The binder covered a patch of target surface made up of a short strand, one face of a helix, a glycine-rich loop, and a tryptophan set among acidic residues. The target was a Knr4/Smi1-like domain-containing protein from Ornithinimicrobium, possibly a single domain of it, and the binder was a 66-residue minibinder.

Target sequence: MAQALGRIEAAHARLRRDTLLRALRPGLGALELDRSLRDAGLPDDALVRSLFGWHDGVDTDGAVLGDLWLFPGFYPLSLQDALLHAAAFRSHPRRGADWLPVFADGGGDFYVVDLGDGREGAVRRLRNDEWDQPVEFADLADMVRTVATAFDDGVYHVDDEGWLEMDDAAFARLARQLNPGMRHWAEP

Starting binder sequence: MKRIRQIQYRVPEEELDELLGELLEVFEVEEILEVIKENYPEPIIYNVYIRTKKGKEKAFNIIAKK

Predicted starting complex, target first:
Amino acid sequence: MAQALGRIEAAHARLRRDTLLRALRPGLGALELDRSLRDAGLPDDALVRSLFGWHDGVDTDGAVLGDLWLFPGFYPLSLQDALLHAAAFRSHPRRGADWLPVFADGGGDFYVVDLGDGREGAVRRLRNDEWDQPVEFADLADMVRTVATAFDDGVYHVDDEGWLEMDDAAFARLARQLNPGMRHWAEP
Amino acid sequence: MKRIRQIQYRVPEEELDELLGELLEVFEVEEILEVIKENYPEPIIYNVYIRTKKGKEKAFNIIAKK
Repeated sequence: MAQALGRIEAAHARLRRDTLLRALRPGLGALELDRSLRDAGLPDDALVRSLFGWHDGVDTDGAVLGDLWLFPGFYPLSLQDALLHAAAFRSHPRRGADWLPVFADGGGDFYVVDLGDGREGAVRRLRNDEWDQPVEFADLADMVRTVATAFDDGVYHVDDEGWLEMDDAAFARLARQLNPGMRHWAEP
Repeated sequence: MKRIRQIQYRVPEEELDELLGELLEVFEVEEILEVIKENYPEPIIYNVYIRTKKGKEKAFNIIAKK
């Protein structure tokens, strides 16, 4: 996972995504992360630790969210903001008690790590207006590898107005190739 | 489709009206185009679409915490 996170960061440097790179917060120590998860009533997870150990998201206050996208549509949450949303999920009828959001769009959509017993840290896509929250990746390592490869293959790109964009069809094909066990990406 | 830059703010819910007033003044807002409250009971997320006096369109993404 650490190698793929490094590939993502290098891709942003190559794409001149300097606002994102400057906004990335320092990574958290493992003891601080585990304490924060425990205090919030969430299980620890090695891949969650690796993600927040890399960088503790971005500081979004007063920032243009599109400049802070780690991949098209989504910025990385700080642990503090992730835990704020996770607490709200516990009172929501369509959310799981052990879901930790890690990426957000600002409109109530998230990618969450399902830390529930027996879930193996599966990554779910939450859409604010949908009842289903499908598993899109088996874990964070699979997601981060897919995102890194999408940068490397030019599936993600910056358009002439500075927006980080993707070729949706190309991404679906790449995700299927890299995640052949995931029904979400399977051909109909 | 025209993309609009969103600027995120966070605020205690009781300070939301004060923040909006300040943003309207600082950004020289001529018109509020649309207000969307996301269906999420807490934190409440507002997207406020505006046009400035210079004709620029932007959105304020406001996380209002109780």

Nothing here was measured: the structures and their effects on binding are a prediction model's presumably reasonable estimates. Each candidate was made from, and compared with, the best design so far, called the reference.

## Candidate 1: E38L

E38, on the binder's second strand, rested against target G107 and hydrogen-bonded to target N128. With leucine there, predicted affinity increased, and E38L was kept. L38 retained the G107 contact without the hydrogen bond, suggesting that a nonpolar side chain suited this spot better than a carboxylate, which is costly to remove from water.

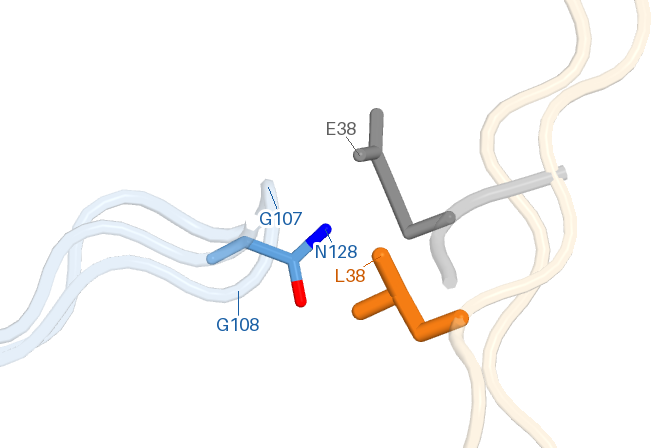
E38L near target G107, G108 and N128, with the old side chain in gray, the new one in orange and target residues in blue. Each close-up shows one of several predicted models, with close polar atoms joined by dashes; some don't hold up in repeat predictions, and the text doesn't count them.

## Candidate 2: R3M

Binder loop residue R3 formed salt bridges with target D159 and E165 and lay against target W163. The methionine variant scored below the reference and was dropped. M3 touched target W69 and W163, but nonpolar contact apparently could not repay the loss of charge pairing.

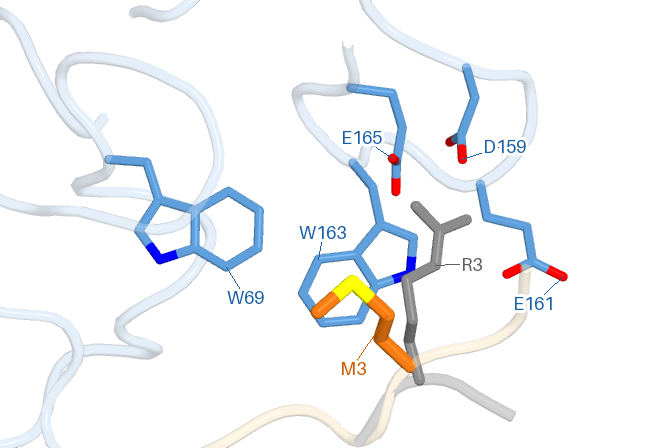
R3M beside target W69, D159, W163 and E165.

## Candidate 3: R10Y

On the binder's first strand, R10 made a salt bridge with target D81 and a backbone hydrogen bond to target D61. Tyrosine improved the modelled interface and entered the reference. Y10 preserved the backbone bond, packed against target D81 and L84, and hydrogen-bonded to target H85. A ring with a polar tip probably matched this partly nonpolar helix face better than a flexible charged chain.

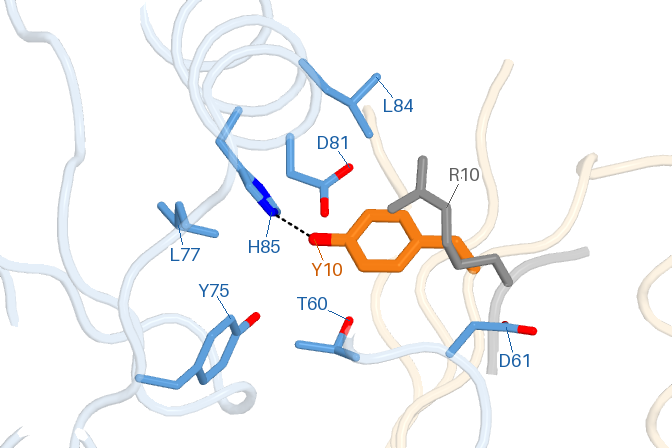
R10Y with target D61, D81, L84 and H85.

## Candidate 4: R5K+L16F+K65Y

Binder R5 lay against target V64 and W163, binder K65 met target L84, and L16, in the binder's helix, had no lasting target contact. The combination was superior by the score, and all three mutations were carried forward. K5 and Y65 kept the same partners, while F16 gained none. The contacts did not explain the gain, and no single mutation could be credited.

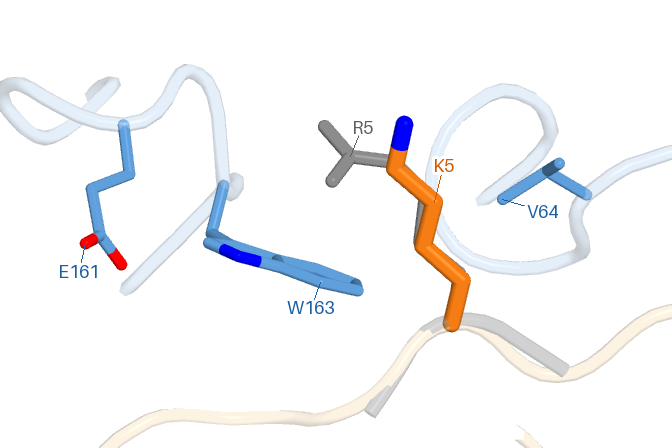
R5K near target V64, E161 and W163.

## Candidate 5: Q8P+Y40N+I63M

Binder Q8 paired its backbone with target G62 and A63 and hydrogen-bonded to target T60 and Y75. Binder Y40 had no persistent partner, and binder I63 only grazed target H85. Predicted affinity decreased sharply, so the reference stood. The binder could no longer be placed reliably. Proline lacks the amide hydrogen needed for strand pairing, making Q8P a plausible cause, although it was not tested alone.

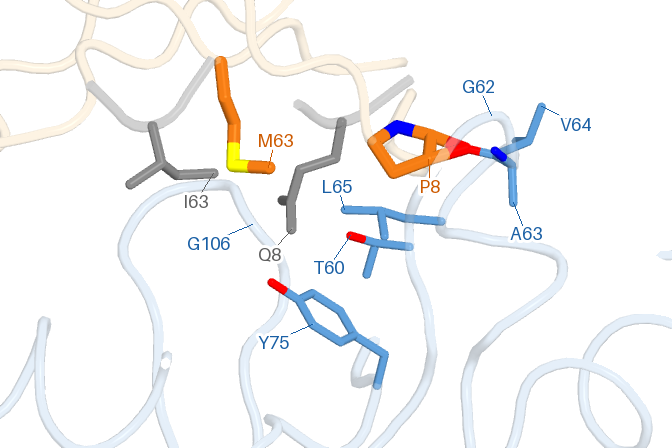
Q8P and I63M, with target residues including T60, G62, A63 and Y75.

## Candidate 6: R3N

In the reference, binder R3 lay across target W69 and W163 and formed a salt bridge with target E165. Asparagine was expected to reduce affinity and was not adopted. N3 still touched W163 and hydrogen-bonded to E165, but it seemed too short to reach W69 and had no charge to offer.

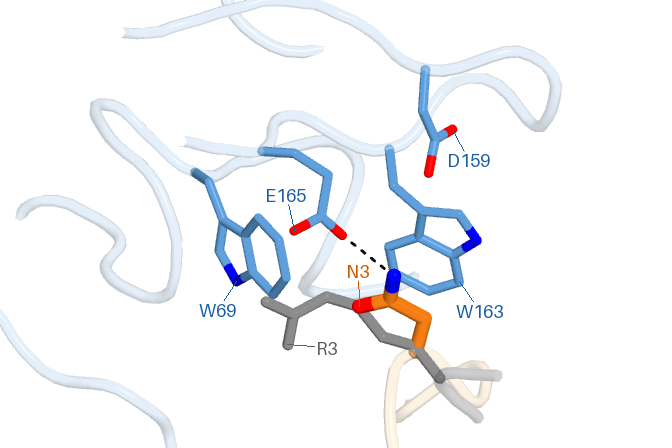
R3N among target W69, D159, W163 and E165.

## Candidate 7: K5F

Binder K5 rested on target V64 and W163. The phenylalanine variant scored far below the reference and was discarded. F5 held on to V64 but lost W163. The flexible stems of lysine and arginine had both reached that tryptophan, so a rigid ring may have been the wrong shape despite its hydrophobicity.

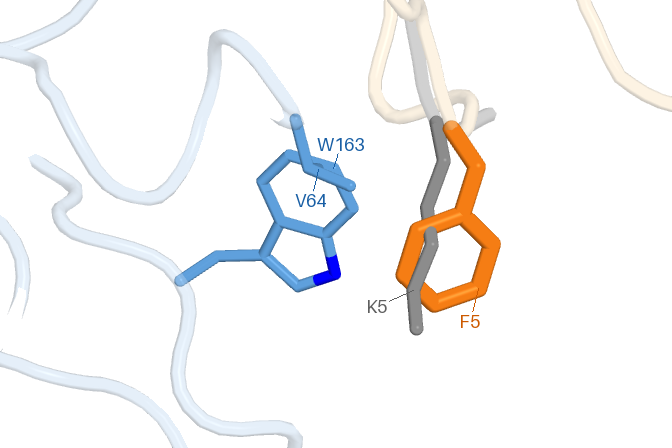
K5F next to target V64 and W163.

## Candidate 8: N47I

N47, on the binder's third strand, brushed target G106 and G107. Isoleucine left predicted affinity essentially unchanged, and asparagine stayed. I47 made only faint contact with G107, so neither side chain appeared to contribute much in this pose.

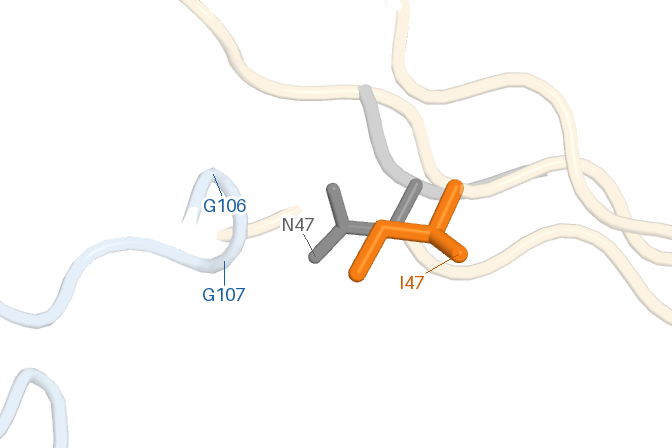
N47I near target G106 and G107.

## Candidate 9: I4F

Binder loop residue I4 made only glancing contact with target W163. With phenylalanine the modelled interface deteriorated, and the mutation was set aside. F4 engaged W163 no more closely, while neighbouring R3 lost its packing against target W69 and E165. The larger residue may have disturbed the loop that presented the arginine.

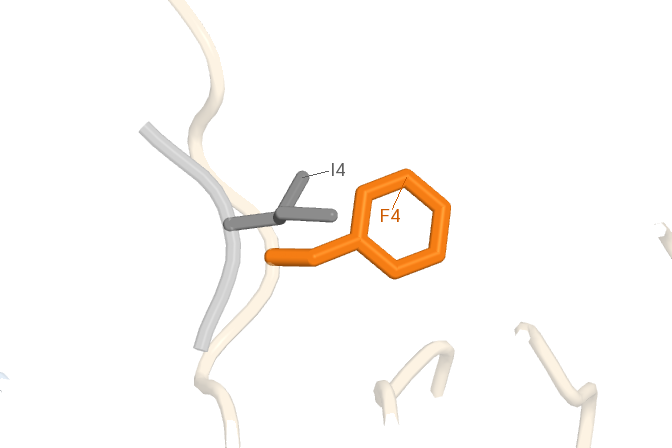
I4F, with no target residue close enough to be drawn.

## Candidate 10: N61Q

On the binder's fourth strand, N61 lightly touched target L65, D105, G106 and G107. Glutamine proved far inferior by the score and was rejected. Q61 packed against G106 and hydrogen-bonded to its backbone. Elsewhere, binder R3 gained salt bridges, but both R3 and Q8 lost some packing. Accommodating one extra methylene may have strained the wider interface, so a new local bond was a poor guide to the outcome.

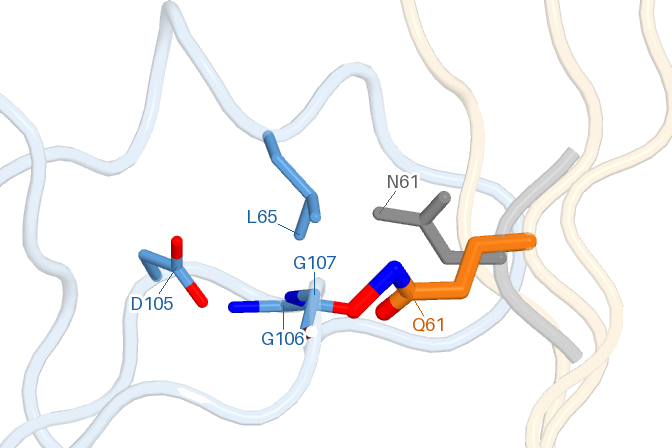
N61Q beside target L65, D105, G106 and G107.

## Candidate 11: I7K+Y10R+P43H

Binder I7 contacted target G62 and V64. Binder Y10 and P43 both met the target helix at L84 and H85, with Y10 also touching D81. Together the mutations were expected to reduce affinity greatly, and none was retained. No dependable binding arrangement emerged. Y10R reversed an earlier gain and may have contributed, but its share could not be separated from the others.

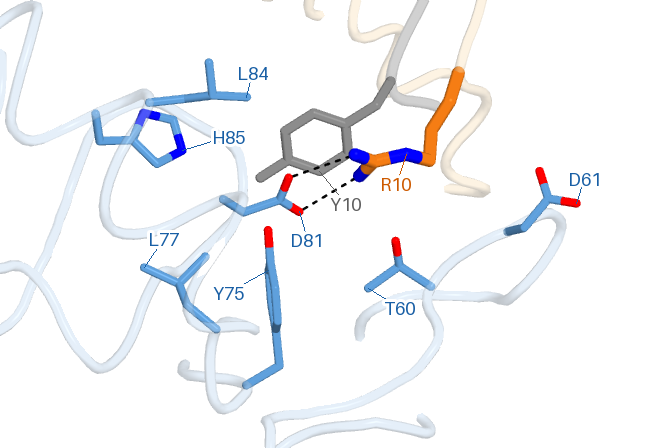
Y10R with target D61, D81, L84 and H85.

## Candidate 12: R3Y

Binder R3 still spanned target W69 and W163 while pairing with the charge of target E165. Predicted affinity decreased with tyrosine, so arginine remained. Y3 packed against W163 and hydrogen-bonded to E165, giving up W69 and the salt bridge. Methionine, asparagine and tyrosine differ widely in shape, which pointed to the missing positive charge as their shared weakness.

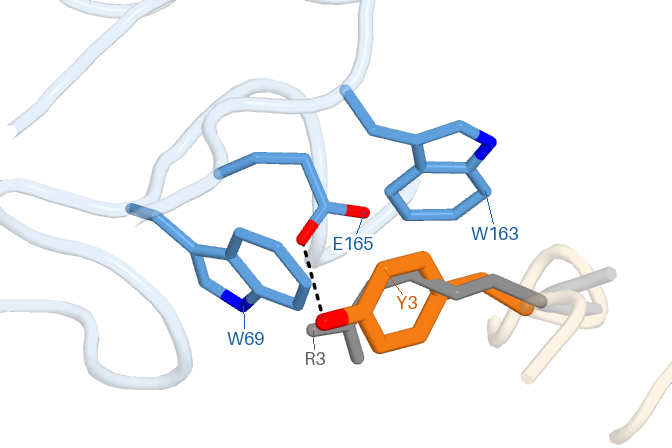
R3Y beside target W69, W163 and E165.

## Candidate 13: N39L

N39, on the binder's second strand, just reached target N128. The leucine variant scored about level with the reference and was not taken up. L39 had no consistent target contact, as might be expected of a position on the margin of the interface.

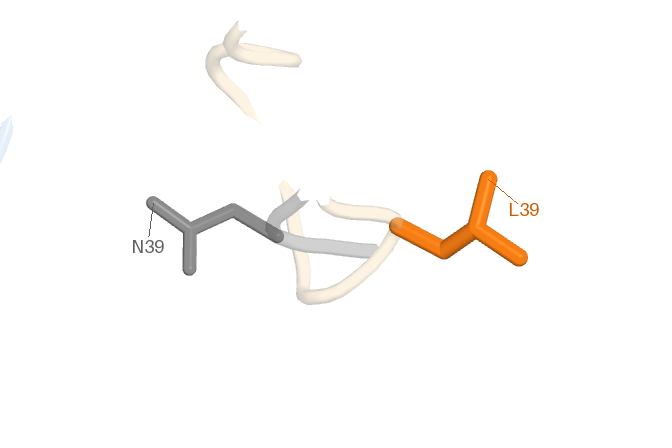
N39L, with the old binder laid onto the new pose and no target residue near enough to be drawn.

## Candidate 14: P43A

P43, on the binder's third strand, sat against target L84 and H85. Alanine was expected to enhance affinity, and this candidate became the reference. A43 touched only L84, and the binder shifted on the target. Binder Q6 gained packing against target L65 and G106 and a hydrogen bond to the backbone of target D105, while binder I7, Q8 and Y10 each lost some packing. Removing the proline ring perhaps let the sheet settle into a better overall fit.

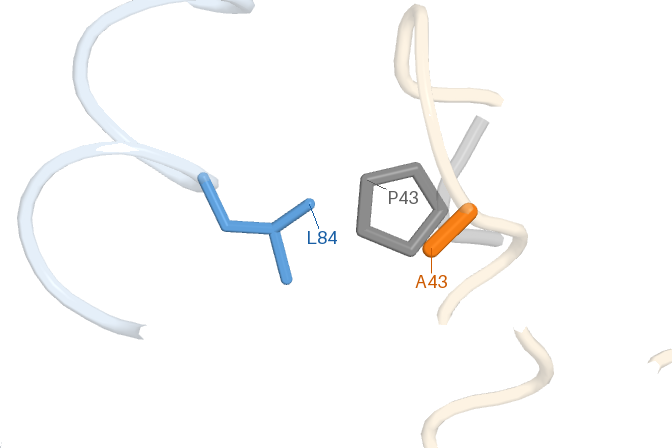
P43A near target L84, with the old binder laid onto the new pose.

## Candidate 15: Q8R+Y9A+I63V

Binder Q8 paired with the backbone of target G62 and A63, hydrogen-bonded to target T60 and leaned on target L65. Binder Y9 covered G62, and binder I63 skimmed target L84. The modelled interface deteriorated severely, leaving the reference in place. The prediction gave no trustworthy placement for the binder. Crowding by R8 or loss of the Y9 ring could have upset the strand pairing, but none of the three mutations was examined separately.

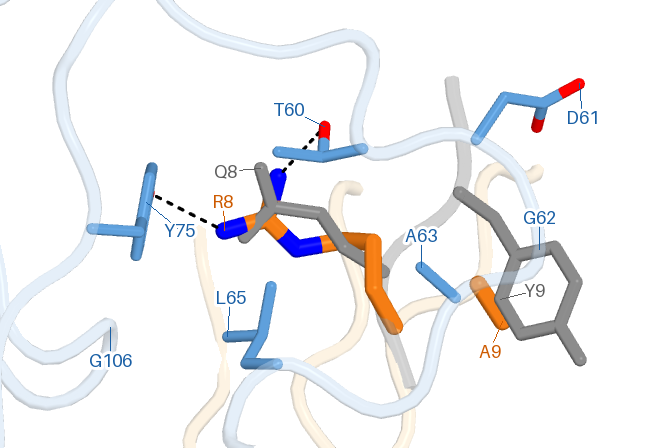
Q8R and Y9A, with target residues including T60, G62, A63 and L65.

## The resulting design

The best design was candidate 14, which carried R5K+R10Y+L16F+E38L+P43A+K65Y. It scored far above the starting binder, and its interface was predicted with confidence.

Final binder sequence: MKRIKQIQYYVPEEEFDELLGELLEVFEVEEILEVIKLNYPEAIIYNVYIRTKKGKEKAFNIIAYK

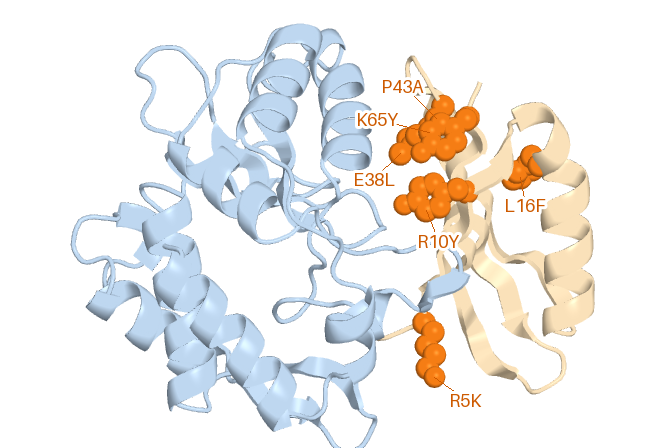
The whole final complex, with the target in pale blue, the binder in pale orange and side chains that differ from the start as orange spheres.

The predictions favored a binder whose first strand paired with the target backbone, through Q6 to target L65 and through Q8 to target G62 and A63. Both glutamines added side-chain hydrogen bonds, and binder Y9 covered target G62. At one end of this strand, binder position 3 did best with arginine, whose length and charge suited target W69, W163 and E165, and position 5 with a flexible chain such as lysine. At the other end, tyrosine was preferred to arginine at position 10, beside target D81.

Against the target helix, the predictions favored alanine over proline at binder position 43, with binder Y40 and P41 supplying further packing. By the glycine-rich loop, they favored leucine over glutamate at position 38 and the shorter amide, asparagine, at position 61. Binder N61 and N47 both ended up bonded to the backbone of target G106.

The changes to avoid, by these predictions, were neutral residues at binder position 3, phenylalanine at 4 or 5, and glutamine at 61. Every combination that altered I7, Q8 or Y9 also scored far lower, which argued for preserving that stretch, although the individual causes remained unresolved.